# Fitting a nanobody to a DUF302 domain

Our starting design is a nanobody that rests all three of its CDR loops on a largely helical face of a DUF302 domain-containing protein from Alphaproteobacteria. Every structure and binding effect we discuss is a prediction, and nothing has been measured.

The target: MTKAALQTVAFSESGTAATSFQRALSSTLPVEEIVTRLKDRILAADLWVLHEINPQMLLHRGGYDIGPARQILFFHPRLMSRLLAADSAALLEVPLKFAVIGFREGRTELRWLDPGKAFARYRSPALAALGDELADVCESIVAGLDP

The starting nanobody, numbered sequentially along its chain: QVQLVESGGGLVQPGGSLRLSCAASGSKFRILVMGWYRQAPGKQRELVAHILLLGTTEYADSVKGRFTISRDNAKNTVYLQMNSLKPEDTAVYYCNEFSGPLTEEALRGGSGYASWGQGTQVTVSS

Co-folded model of the target and the binder:
């Protein structure tokens, strides 16, 4: 059976200055190293790594060739309990997620949704406070990735 | 350039209490894992306790039930409440910042620590 030719898809460049709801970092480390460090630091932050999604692998199965990409989903039952008690509609917003993309020039980009902004859209002071706390946690997790 | 400053050591009688503090400076972000180690004269440094960013703790068996580690994340400060002190608790107590993988080998061997304080002396004698 002849393998079908893969369709190469180049990653578009996004202007990070235009994104008010995301945080972003750049690194010269490869995607796999950033992912390894992220998982270690998520655990050090007393959080659970719930799932890892590999878009490169999934798109390859679908006939597309892309650069490396990874999504790391994380949260914790204690935080889930607080979130559900504050506003169960916010279940949509979790687990939190880091997205990691490797560009062909050797630049790796890490992005995440700012939980402070995401949770502030709900009309719960307790949820807004949790969002601000989680924003600080995310910043602390990423602060040591590429010293 | 994280700097760690311990305080709160001193001389205390057996059964007494002390509260150690360790303030971290030089980082605008929360330190993920902080801990206390101690070293008695002629002995190897040993882990006393550590605490993860959101509060999960571990203690050495020799201090469980007597010592309590806590942290104030806004101040990047870790505390050690030491109750029911015994002469064998006499040591220099060091706080540290740990940045390695959370394995027993790395935590006990110190291969993952990034910064250490200068230490504070705790002496328990009558």

In CDR1, F29 lies against target E139 and A143, R30 forms a salt bridge with target D136, and L32 touches target R41, A44 and S140. CDR2 gathers around target A45 and D46, while L102 in CDR3 meets target L43 and A44. We compare each mutant with the parent, the best design so far. Substitutions are always in the binder.

## Mutant 1

Changing R to E at position 30 and L to P at position 53 is predicted to be severely damaging. No reliable pose emerges. Glutamate puts a negative charge where arginine paired with target D136, and proline replaces a leucine that lay on target A45 and V137. Either could be responsible.

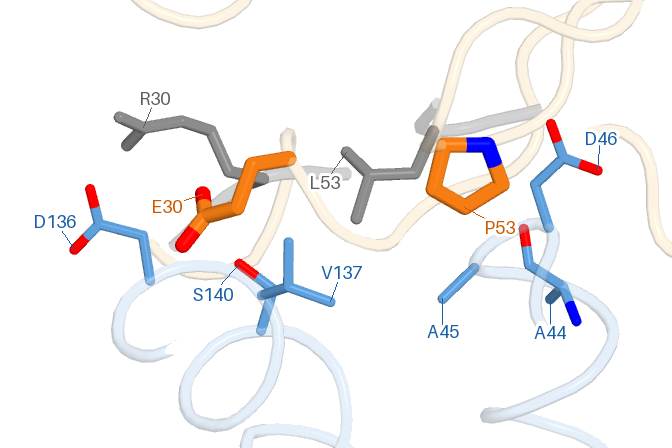
R to E at position 30 and L to P at position 53 near target A45, D136 and V137, with old side chains gray, new ones orange and target residues blue. Only one of the repeated predictions is pictured each time, with dashes for its possible hydrogen bonds; only those that persist from model to model count as bonds in the text.

## Mutant 2

Next come R to Y at position 30 and L to F at position 102, together predicted to be advantageous. The pose shifts. Y30 touches target E133 and hydrogen-bonds to D136, whose salt bridge passes to binder K28. F102 covers target A44, A45 and S140, small residues that plausibly leave room for a ring. We cannot divide the credit, and both substitutions enter the parent.

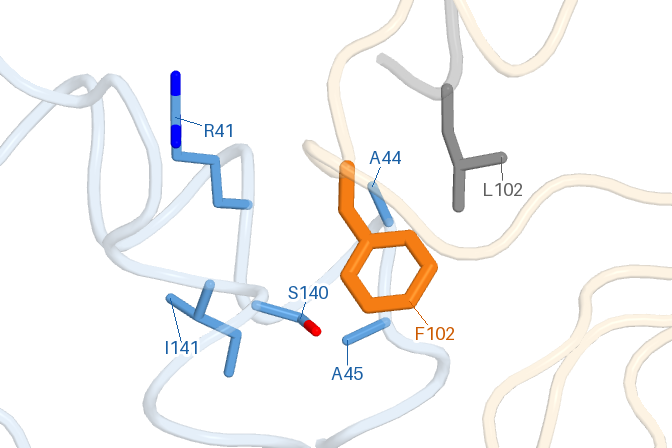
L to F at position 102, near target A44, A45 and S140.

## Mutant 3

The pairing of Y to F at position 30 with G to D at position 55 is predicted to be damaging. Without its hydroxyl, the ring loses its hydrogen bond to target D136, although it settles against D136, V137 and S140. Binder D55 keeps the backbone hydrogen bond to target D46 but brings a like charge near it, a possible cost. The parent stays.

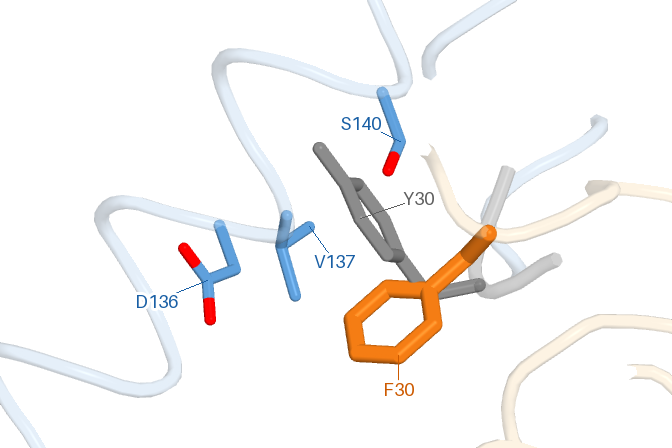
Y to F at position 30, beside target D136, V137 and S140.

## Mutant 4

K to T at position 28, with L to G at position 52, is predicted to be highly damaging. Threonine gives up the salt bridge to target D136. Glycine only grazes target A44 and D46, where leucine had rested firmly on D46. Two side-chain contacts go at once, and we keep neither substitution.

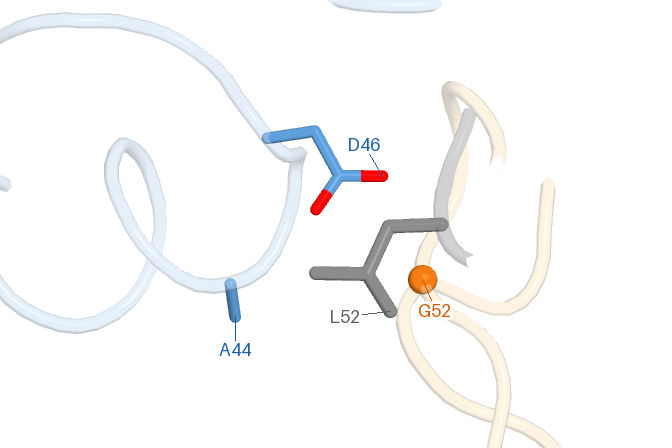
L to G at position 52, near target A44 and D46.

## Mutant 5

A single substitution, T to I at position 103, is predicted to be advantageous. Threonine touched target R41; isoleucine lies on A44, a good partner for a nonpolar side chain, and its backbone hydrogen-bonds to target D40. The binder shifts, returning F29 to target E139 and A143. Binder K28 and Y30 lose their polar bonds to target D136, so these appear dispensable. This is our new parent.

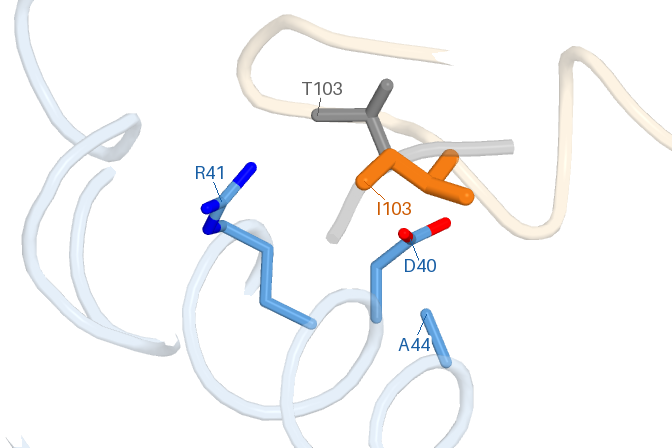
T to I at position 103, with target D40, R41 and A44.

## Mutant 6

Combining L to G at position 32 and G to S at position 55 is predicted to be severely damaging. The model cannot place the binder with confidence. L32 had spanned target R41, A44, A45 and S140, which glycine has no side chain to fill, though serine may also disturb CDR2.

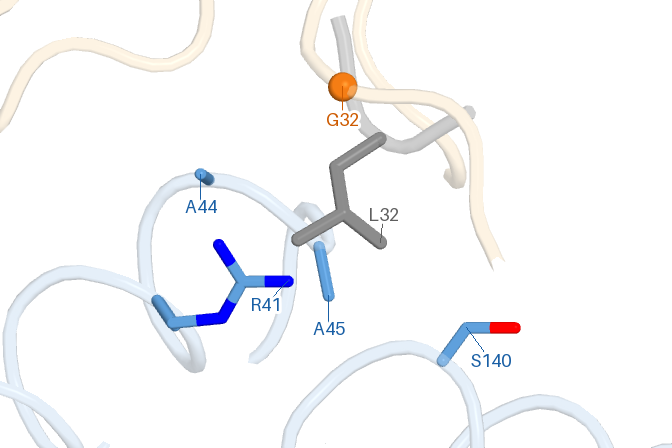
L to G at position 32, among target R41, A44, A45 and S140.

## Mutant 7

On its own, L to A at position 32 is predicted to be very damaging. Alanine makes no lasting contact, and the losses spread: binder Y30 leaves target D136, P101 leaves target R37, and I103 leaves target A44. Leucine seems to be an anchor supporting both CDR1 and CDR3, and it stays.

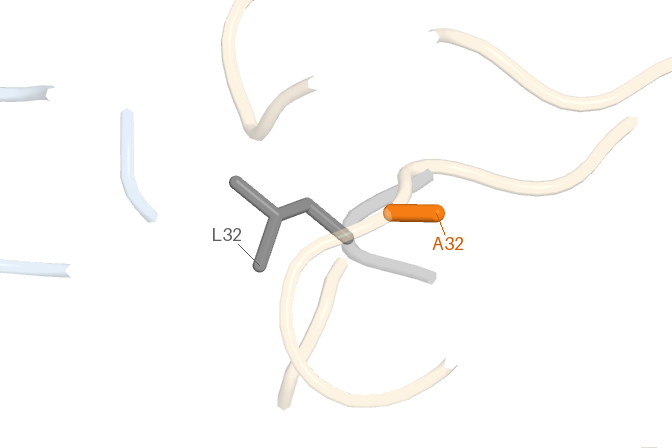
L to A at position 32, with no target residue near enough to draw.

## Mutant 8

We turn to E to Y at position 104, which is predicted to be strongly damaging. Glutamate lay along target D40, L43 and A44, with a backbone hydrogen bond to D40. Tyrosine touches only D40 and R41, and the pose moves, taking binder F29 off target E139, S140 and A143. The parent is unchanged.

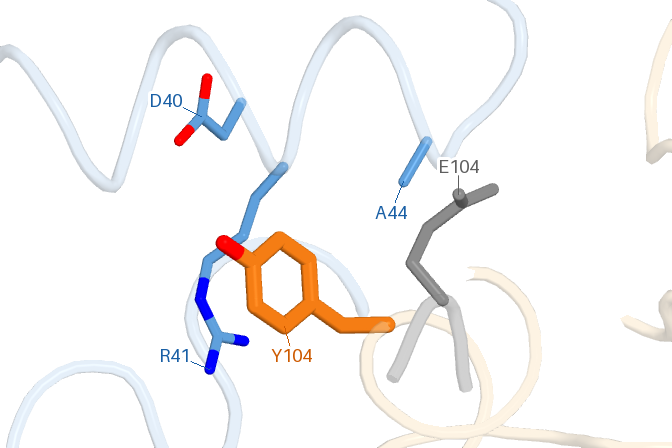
E to Y at position 104, near target D40, R41 and A44.

## Mutant 9

Y to L at position 30 plus P to W at position 101 is predicted to be severely damaging, and leaves no dependable pose. The tyrosine had covered target D136 and V137, and the proline had met target R37. Losing the aromatic ring could matter, as could forcing a bulky tryptophan into CDR3.

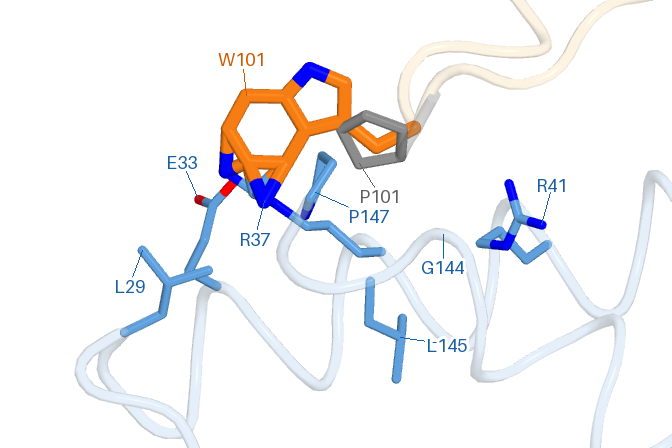
P to W at position 101, near target E33, R37, R41 and L145.

## Mutant 10

Taken together, T to N at position 56 and E to Y at position 104 are predicted to be advantageous. N56 keeps the backbone hydrogen bond to target D46 and packs against that residue, while binder L54 gains a backbone-to-backbone hydrogen bond with target A45. This time Y104 preserves glutamate's contacts with target D40, L43 and A44.

Notice that the same tyrosine, in the same parent, was predicted to be strongly damaging in mutant 8. Its effect therefore depends on position 56, perhaps because asparagine steadies the pose. Both substitutions go forward.

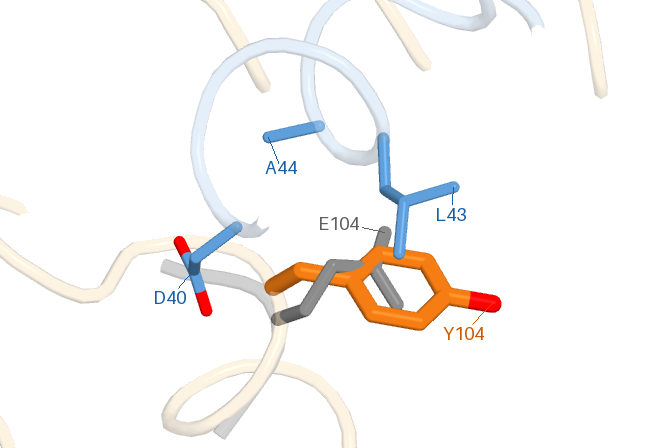
E to Y at position 104, alongside target D40, L43 and A44.

## Mutant 11

F to Y at position 29 and Y to W at position 104 are predicted to be tolerated, with essentially no net change. Y29 touches the same target residues as phenylalanine: E139, S140 and A143. W104 keeps target D40 and L43 but loses A44. Both sites seem to accept another aromatic ring, but we retain the parent.

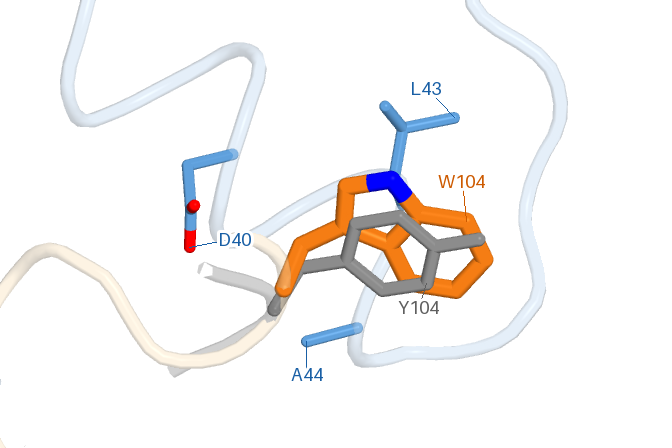
Y to W at position 104, next to target D40, L43 and A44.

## Mutant 12

With L to N at position 32 and N to K at position 56, the mutant is predicted to be severely damaging to binding. No convincing pose is found. Lysine might seem a natural partner for target D46, but any benefit is hidden, plausibly because polar asparagine cannot replace leucine against target R41, A44 and S140.

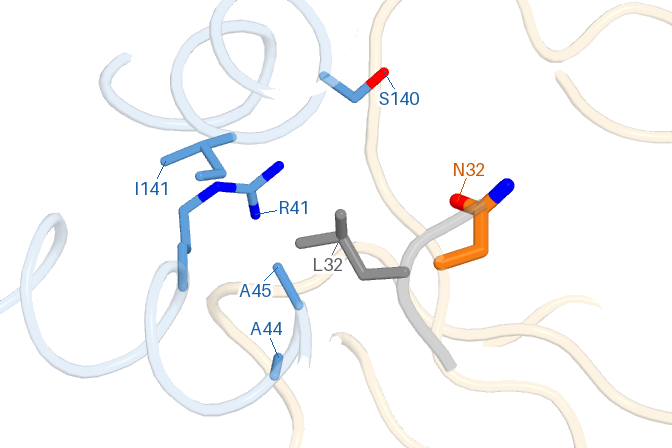
L to N at position 32, among target R41, A44 and S140.

## Mutant 13

F to Y at position 29, now with L to R at position 32, is predicted to be highly damaging. Again the binder has no reliable placement. Since Y29 kept its contacts in mutant 11, suspicion falls on arginine, which brings a long, positive side chain next to target R41.

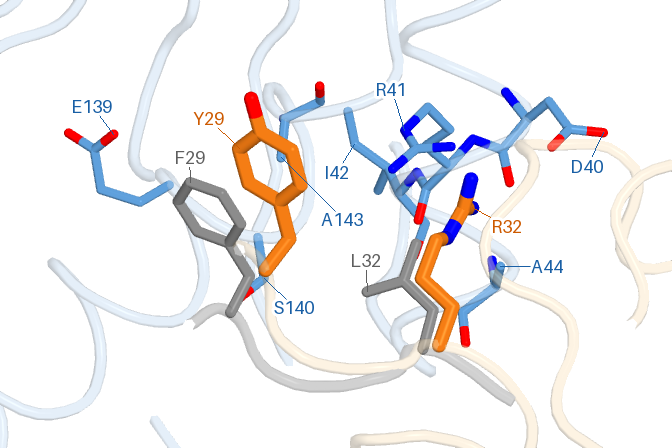
F to Y at position 29 and L to R at position 32, near target R41, A44, E139, S140 and A143.

## Mutant 14

Substituting L to I at position 52 and F to M at position 102 is predicted to be very damaging. In this parent F102 lies on target T36, R37 and D40, and methionine keeps all three. I52 holds target D46 but trades A44 for A45. Meanwhile, binder F29 and Y30 lose target S140, and Y30 also loses V137.

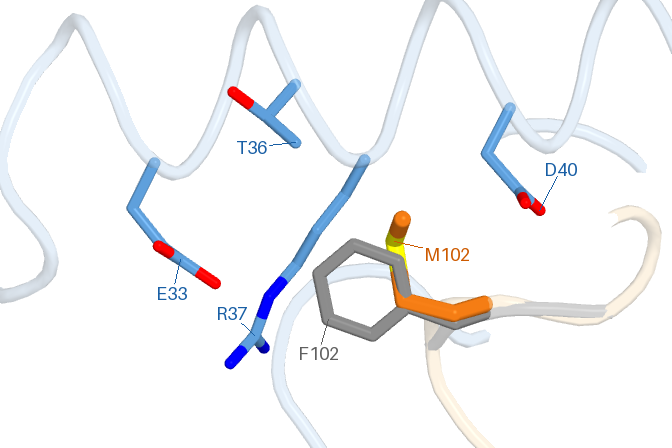
F to M at position 102, against target T36, R37 and D40.

## Mutant 15

P to G at position 101, alone, is predicted to be severely damaging, with no trustworthy pose. Proline both touched target R37 and restrained the backbone. Glycine does neither, and tryptophan earlier also lacked that restraint, so proline may be holding CDR3 in shape.

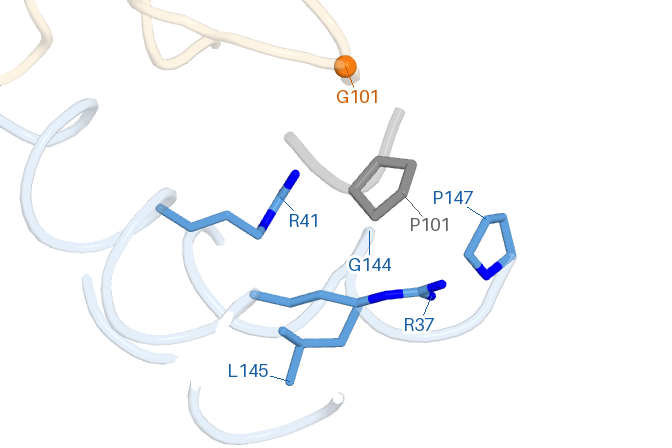
P to G at position 101, near target R37 and R41.

## Mutant 16

By itself, L to I at position 52 is predicted to be strongly damaging. We see the same exchange of target A44 for A45 and the same CDR1 losses as in mutant 14, so methionine is not needed to explain that result. Isoleucine matches leucine's size but branches closer to the backbone, which suggests that shape matters here.

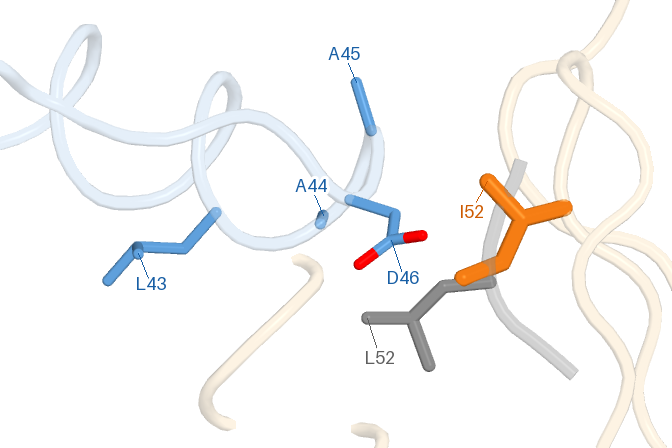
L to I at position 52, beside target A44, A45 and D46.

## What the target asks of a binder

The best design is mutant 10, carrying Y30, N56, F102, I103 and Y104. It has a confidently modelled interface and is predicted to bind far better than the start.

Its sequence: QVQLVESGGGLVQPGGSLRLSCAASGSKFYILVMGWYRQAPGKQRELVAHILLLGNTEYADSVKGRFTISRDNAKNTVYLQMNSLKPEDTAVYYCNEFSGPFIYEALRGGSGYASWGQGTQVTVSS

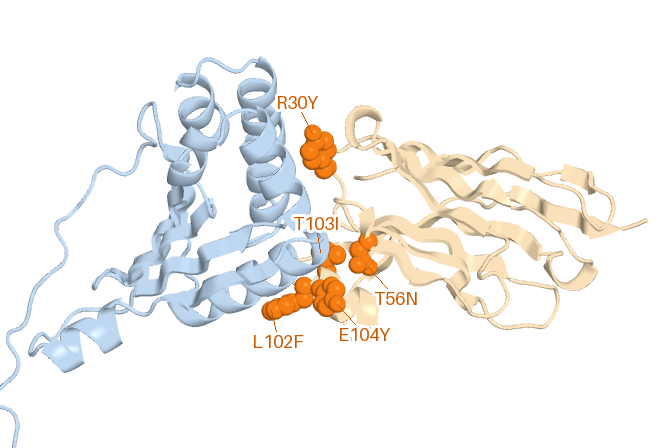
The final complex, with the target pale blue, the binder pale orange and the substituted side chains as orange spheres.

The predictions favor close nonpolar packing around target A44, with leucine at binder positions 32 and 52 and isoleucine at 103. They favor aromatic rings at binder positions 29 and 30, covering the target helix from D136 to A143. In CDR3, they favor P101 and F102 against target R37, and an aromatic residue at 104 when N56 accompanies it. Target D40 and D46 are held mainly by the binder's backbone, through positions 103 to 105 and position 56 respectively, so the final interface uses no salt bridge.

The predictions argue against small, polar or charged residues at binder position 32, against shrinking or rebranching L52, and against removing P101. They also warn us not to judge a substitution such as Y104 apart from the rest of the binder.